# A helical minibinder against the ribonuclease P protein component

The target is the ribonuclease P protein component from a Syntrophomonadaceae bacterium: MLNKDYRINKKKDYNNIYDKGKKIPGKYMVVFIAASQCEHSRFGIVASKKVGHAVERNLAKRRLRTVIYQNMGEIKDKVDVIVVARPAIKNAGWDQVNDDYRRIMRRAGLC

The starting binder is a 92-residue miniprotein: SRVKRYLRERRDSVLRRARRASAAEAKRLVENFLAGAIFQFADDDDLDDEDEDVFGDLIDFSAEAFEILEEKDLDSDETIELFRRVMRRLLR

Structure prediction before any mutation:
């Protein structure tokens, strides 16, 4: 899936995204998007305990990484993207999560 | 609750700034505050059960607020009232 070069892993990168980025809510996630400082898009995923215990949170994060990976070839710009899972995601099917992500990215003008 | 304390300590500053701002600036102050709060705790390994519950609510109530702020053309007073409602729900 996404290697370390494609992950947002520095605190200062988070600050830039929330300060300057778009904040687009969906049914199962909230997506934060800003222009990337890198030559390629980067991605981060957040899930709270309300999604479930560590196993359920890791499962939700893994599903979101897969959704991101399967759709990243369609992204029109170089962007930093943070996907924050909403608790309802634990009860969602694959297609619902993928459709929600794609709808958000279309609202952002990215696909 | 560390999440509630974070919000409580900063709520009044946001309100004061939003009251002096244009409608567009008030919207941006509220959105940036909520996003910043989410990211303040996103990588926190030491949240207890209560803080995790508040953090989950922060995500959901912020998502609702972002949708309202995008879909409706709120003036500054309406934006401030939306923010007050979000804070009341989080700090109860």
């Amino acid at each position: 899936m996404l290697n370390k070069d494609y992950r947002i892993n520095k605190k200062k990168d988070y600050n830039n995204i929330y300060d300057k980025g778009k904040k687009i809510p969906g049914k199962y996630m909230v997506v934060f998007i800003a222009a990337s400082q890198c030559e390629h898009s980067r991605f981060g995923i957040v899930a709270s305990k309300k999604v479930g215990h560590a196993v359920e949170r890791n499962l939700a994060k893994r599903r979101l990484r897969t959704v991101i990976y399967q759709n990243m070839g369609e992204i029109k710009d170089k962007v930093d993207v943070i996907v924050v899972a909403r608790p309802a995601i634990k009860n969602a099917g694959w297609d619902q999560v993928n459709d929600d992500y794609r709808r958000i990215m279309r609202r952002a003008g990215l696909c | 609750s560390r999440v509630k304390r974070y919000l409580r300590e900063r709520r009044d500053s946001v309100l004061r700034r939003a009251r002096r701002a244009s409608a567009a600036e008030a919207k941006r102050l509220v959105e940036n505050f909520l996003a910043g709060a989410i990211f303040q705790f996103a990588d926190d390994d030491d949240l207890d059960d209560e803080d995790e519950d508040v953090f989950g609510d922060l995500i959901d109530f912020s998502a609702e607020a972002f949708e309202i702020l995008e879909e409706k053309d709120l003036d500054s007073d309406e934006t401030i009232e939306l923010f007050r409602r979000v804070m009341r729900r989080l700090l109860r």

The site spans a helix, a sheet and nearby loops of the target. The binder's second helix lies against target Tyr18, Lys23 and the hydrophobic strand residues Phe32, Ile82 and Val84. Its third helix runs from target Lys49 and Lys50, past Arg86, to Pro25 and Arg107. All structures and binding effects described here are computed, not measured.

## The third helix and the aromatic patch

Round 1 combines E52D and G56K, and the predicted effect is strongly negative. Binder Glu52 had hydrogen-bonded to the backbone of target Lys49, while Gly56 grazed target Ser48, Lys50 and Pro87. The variant has no reliable placement. Aspartate has less reach, and the new lysine may crowd a positive surface, so either could be responsible.

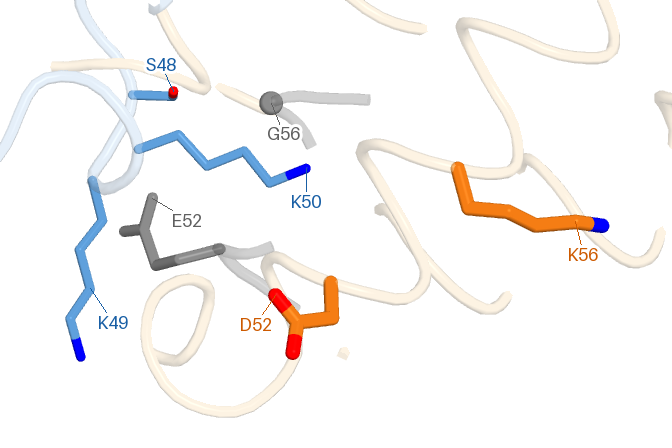
E52D and G56K overlaid on the earlier pose near target Ser48, Lys49 and Lys50, with old side chains gray, new ones orange and target residues blue. In every panel, a dashed line is a polar contact in that particular model; the text counts only contacts that most of the models share.

Round 2 tries G36M and F39I, which leave predicted affinity about unchanged, so the starting design stays. Binder Phe39 rested on target Tyr18, Phe32 and Ile82. Isoleucine keeps Tyr18 and trades the two strand residues for Tyr14 and Asn15, perhaps an even exchange. Binder Met36 only brushes target Asn15 and Tyr18.

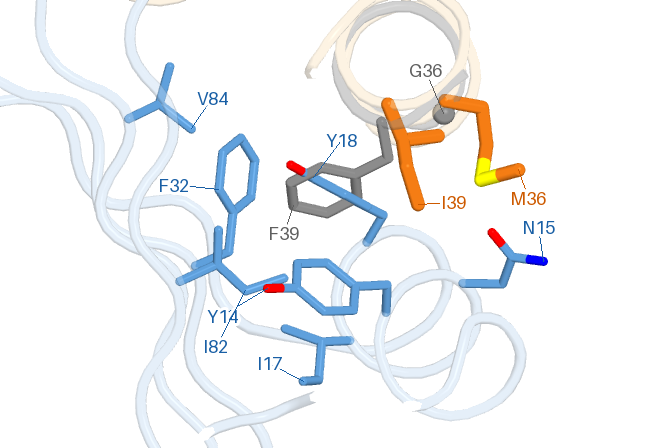
F39I and G36M beside target Tyr14, Asn15, Tyr18, Phe32 and Ile82.

In round 3, F39W with A63G is expected to reduce affinity sharply. No dependable complex emerges. Tryptophan may be too large for the space binder Phe39 fills, while glycine removes the methyl group that Ala63 set against target Arg86 and tends to loosen a helix.

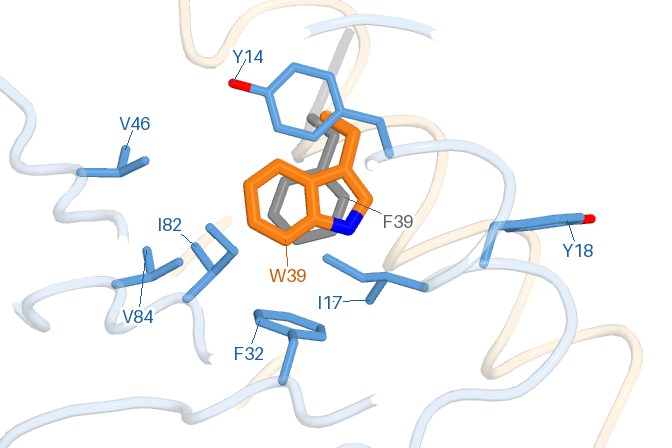
F39W among target Tyr14, Ile17, Tyr18, Phe32 and Ile82.

Round 4 pairs G36F with F55K, and the predicted effect is again strongly negative. Binder Phe55 had covered target Val46 and Ser48, and Gly36 sat just off target Tyr18. Because the variant's position is uncertain, I cannot separate the loss of one ring from the addition of the other.

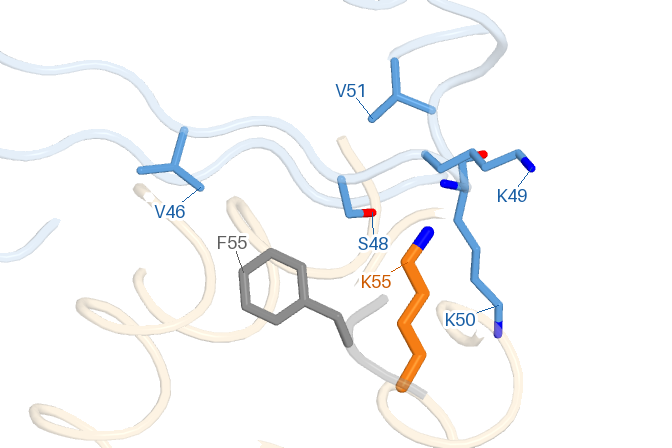
F55K overlaid on the earlier pose near target Val46, Ser48 and Lys49.

Round 5 brings A35F, I38W and D57R, together expected to reduce affinity greatly. Binder Ala35 was tucked among target Tyr18, Lys23 and Phe32, Ile38 met target Val84, and Asp57 formed a salt bridge with target Lys50. The model no longer settles on an interface, plausibly because two large rings crowd it and an attraction becomes a repulsion.

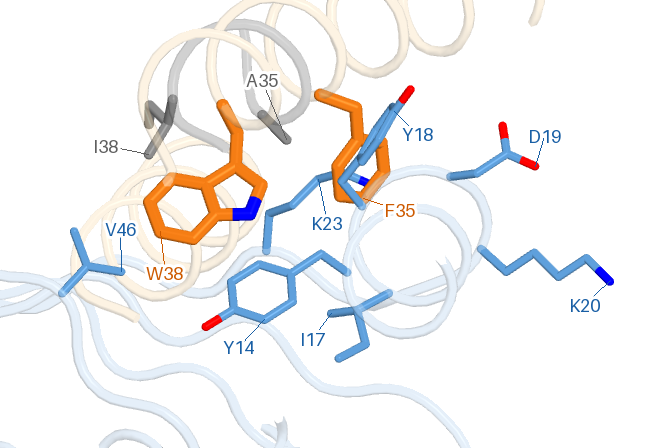
A35F and I38W overlaid on the earlier pose near target Tyr18, Lys23 and Val46.

## Around target Lys23 and the sheet

Round 6 makes E31A and K72G. The pair is expected to enhance affinity and becomes the running best. Binder Ala31 leans on target Lys23 just as the glutamate did, and loop position 72 has no lasting target contact before or after. These contacts do not explain the gain.

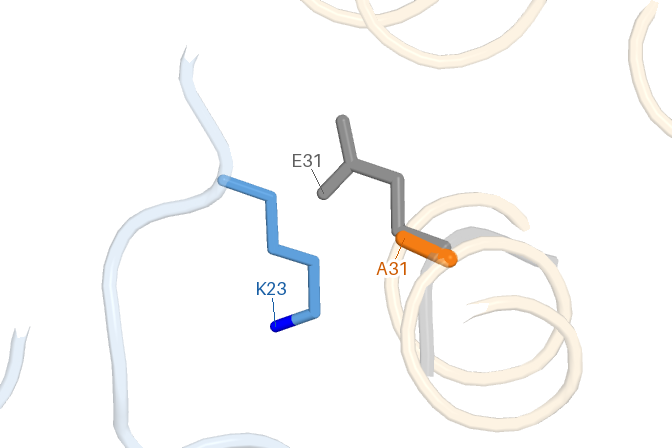
E31A next to target Lys23.

For A35K, F55L and F66L in round 7, the predicted effect is strongly negative. The variant cannot be placed with confidence. Lysine puts a long, charged chain in the snug position of binder Ala35. The leucines replace Phe55 and Phe66, the latter a broad ring spread over target Lys23, Pro25, Val30 and Phe32. Any of these could spoil the fit.

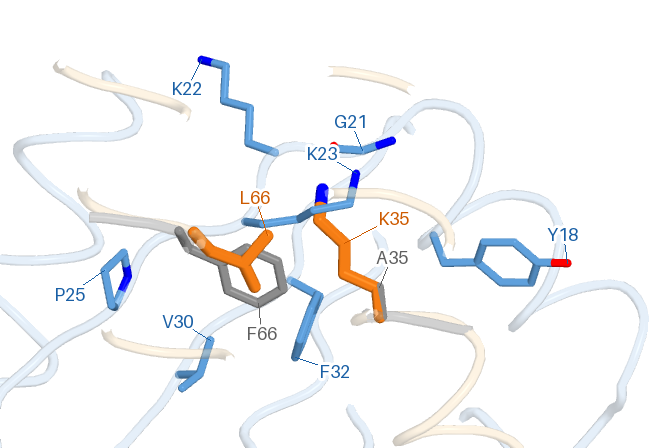
A35K and F66L overlaid on the earlier pose near target Tyr18, Lys23, Pro25, Val30 and Phe32.

Round 8 tests F55R with F61L, which is expected to reduce affinity and is set aside. Binder Arg55 keeps target Ser48 but gives up Val46, and position 61 stays off the interface. Binder Phe39 also loses a contact with target Tyr14 that it makes in the running best. Reduced packing may contribute, though neither substitution is tested alone.

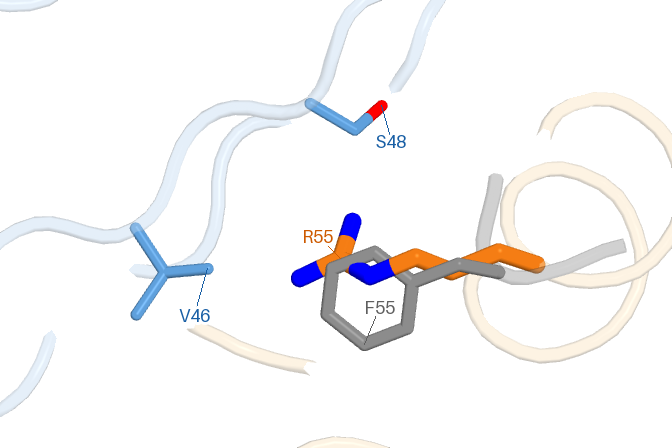
F55R beside target Val46 and Ser48.

Round 9 combines A31F, G36S and F39I, and a large reduction in affinity is expected. No trustworthy arrangement remains to inspect. Isoleucine at binder position 39 was tolerated in round 2, so suspicion falls on the new ring beside target Lys23, the serine near target Tyr18, or the combination.

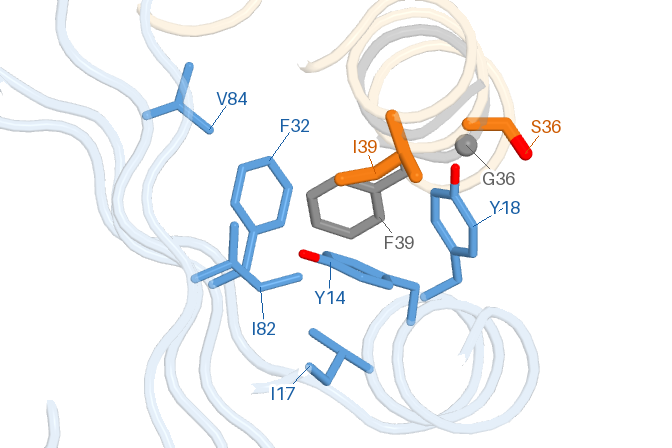
F39I and G36S near target Tyr14, Ile17, Tyr18 and Phe32.

## The loops at target Ser48 and Arg86

Round 10 introduces I38L and E52M, with a strongly negative predicted effect. The binding geometry becomes uncertain. Leucine branches differently from binder Ile38 and may sit less well on target Val84. Methionine has roughly the length of binder Glu52 but lacks the carboxylate suited to hydrogen bonding with the backbone of target Lys49.

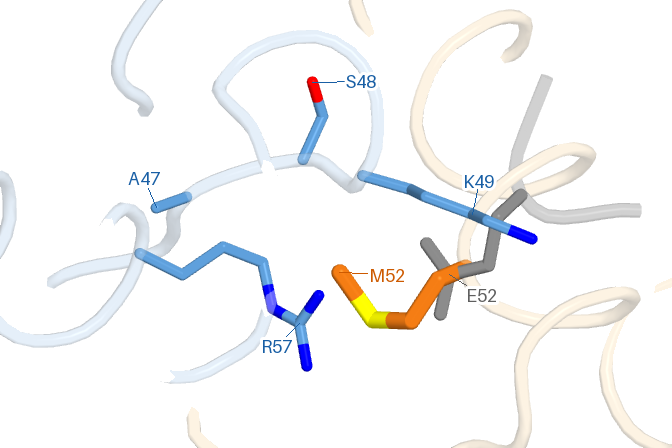
E52M near target Ala47, Ser48 and Lys49.

I59L and F66N, in round 11, are expected to reduce affinity substantially. Binder Ile59 had bridged target Val84 and Arg86, and Phe66 covered the patch around target Pro25. The variant finds no convincing orientation. Replacing a large ring with a small polar amide looks the more disruptive change, but that is an inference.

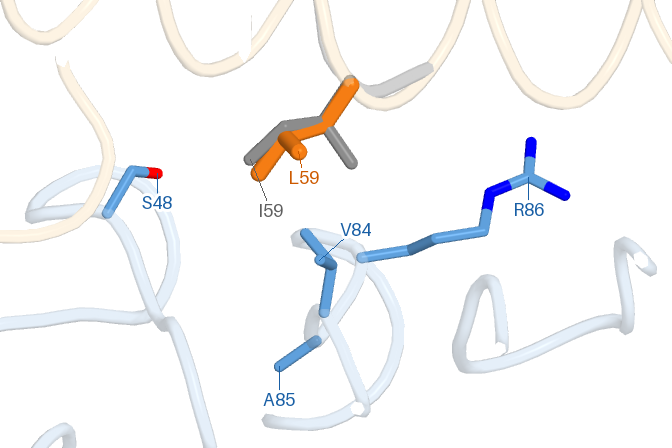
I59L overlaid on the earlier pose near target Val84, Ala85 and Arg86.

Round 12 makes D57S and I59A, and the predicted effect is strongly negative here too. Serine cannot keep the salt bridge from binder Asp57 to target Lys50, and alanine offers target Val84 and Arg86 much less surface. Losing both may be why no well-defined complex is found.

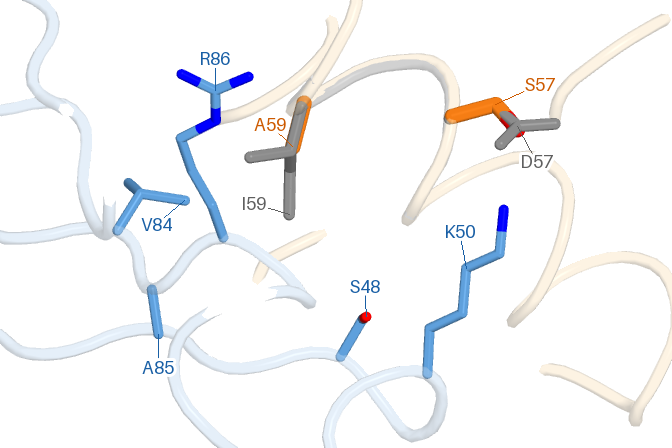
I59A and D57S overlaid on the earlier pose near target Lys50, Val84 and Arg86.

Round 13 combines R17Q, G36K and F55R. The predicted effect is positive, and all three join the running best. Binder Lys36 now lies against target Tyr18, which glycine hardly reached, probably using the hydrocarbon part of its side chain. Arg55 again touches only target Ser48, and binder position 17 has no steady target contact. The added packing is a plausible source of the gain, though it is not isolated.

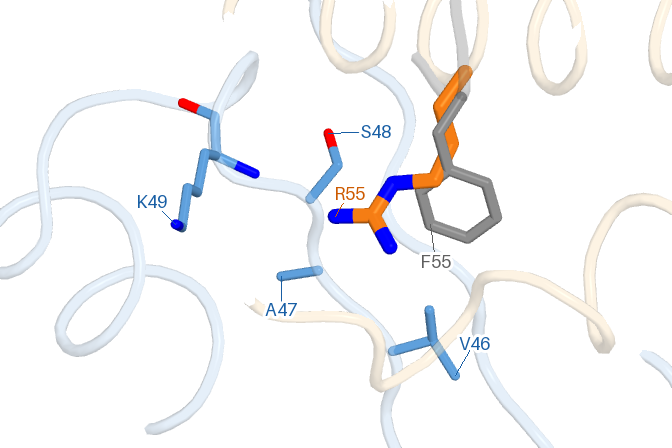
F55R near target Val46, Ala47, Ser48 and Lys49.

## The edges of the interface

In round 14, F61L with E67K is expected to enhance affinity, and both are carried forward. Binder Glu67 had rested on target Pro25 and paired with Arg107, whereas lysine merely grazes Pro25. Leu61 remains off the interface. Elsewhere, binder Phe39 gains target Ile17 and binder Glu64 forms a salt bridge with target Arg86, so a small repositioning may outweigh the lost pair. Both substitutions from round 8 are now in the running best, which suggests their effects depend on context.

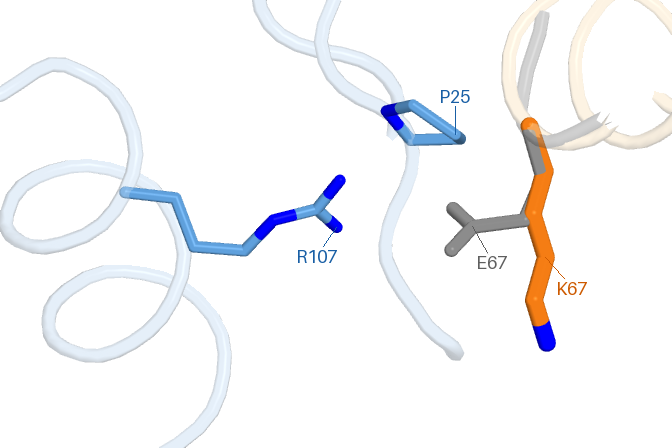
E67K beside target Pro25 and Arg107.

Round 15 tries K36S and E52L, and a steep reduction in affinity is expected. Binder Ser36 still meets target Tyr18. Leu52 still touches target Lys49, but the backbone hydrogen bond is gone, and binder Phe39 loses target Tyr14 and Ile17. The design appears to loosen at both ends of this stretch.

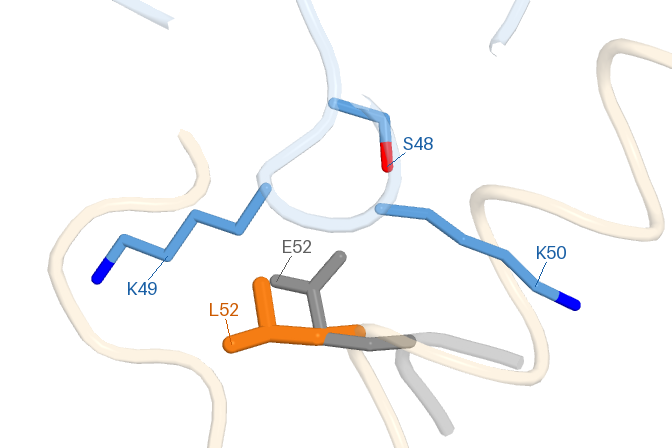
E52L near target Ser48, Lys49 and Lys50.

Round 16 pairs A35L with E52D, and the predicted effect is strongly negative. Binder Leu35 adds target Ile17 to the alanine's contacts. Asp52 keeps the backbone hydrogen bond and adds target Ser48, while binder Asp49 gains a salt bridge with target Lys49. However, binder Asn32 loses its hydrogen bond to the backbone of target Asp19, and Arg55 leaves Ser48. The leucine may wedge the surfaces apart, or the shorter acid may shift the third helix.

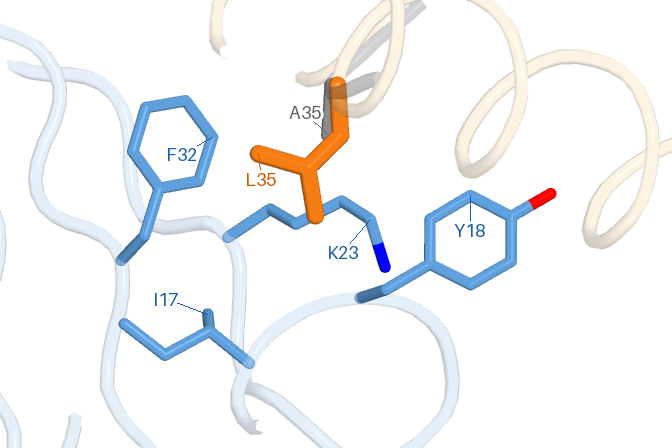
A35L among target Ile17, Tyr18, Lys23 and Phe32.

## What this target wants

The overall best is the round 14 design, carrying R17Q, E31A, G36K, F55R, F61L, E67K and K72G. Its interface is confidently modelled, and it is expected to bind far better than the start.

Its sequence is: SRVKRYLRERRDSVLRQARRASAAEAKRLVANFLAKAIFQFADDDDLDDEDEDVRGDLIDLSAEAFKILEEGDLDSDETIELFRRVMRRLLR

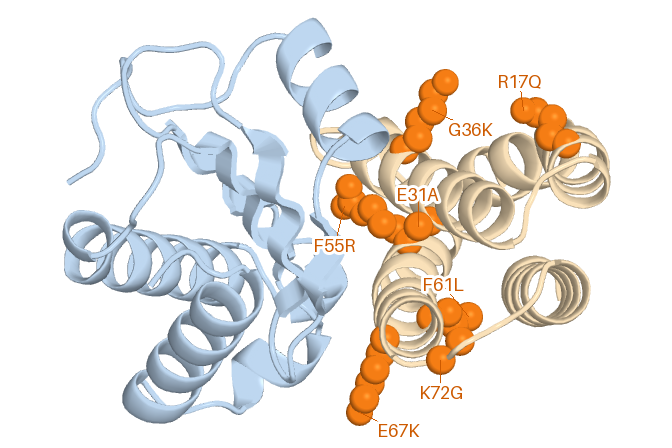
The whole final complex, with the target pale blue, the binder pale orange and side chains that differ from the start as orange spheres.

The predictions favor a closely fitted hydrophobic center. Binder Phe39 sits among target Tyr14, Ile17, Tyr18, Phe32 and Ile82, although isoleucine served in one combination. Phe66 covers target Pro25, Val30 and Phe32, and Ile38 and Ile59 meet target Val84. Small Ala35 fits beside target Tyr18, with Lys36 resting on the same ring.

Around that center, the predictions favor polar side chains matched to a basic surface. Binder Asn32 and Glu52 hydrogen-bond to the backbone of target Asp19 and Lys49, respectively. Binder Asp53 and Asp57 pair with target Lys50, and Asp60 and Glu64 with target Arg86. Pairing with target Arg107 appears dispensable, and binder position 55 can accept arginine.

The changes to avoid are enlarging Ala35, shrinking Phe66, reshaping Ile38 or Ile59, and replacing Glu52 or Asp57. Every variant with one of these has much lower predicted affinity, but each carried other substitutions too, so the individual preferences remain inferences.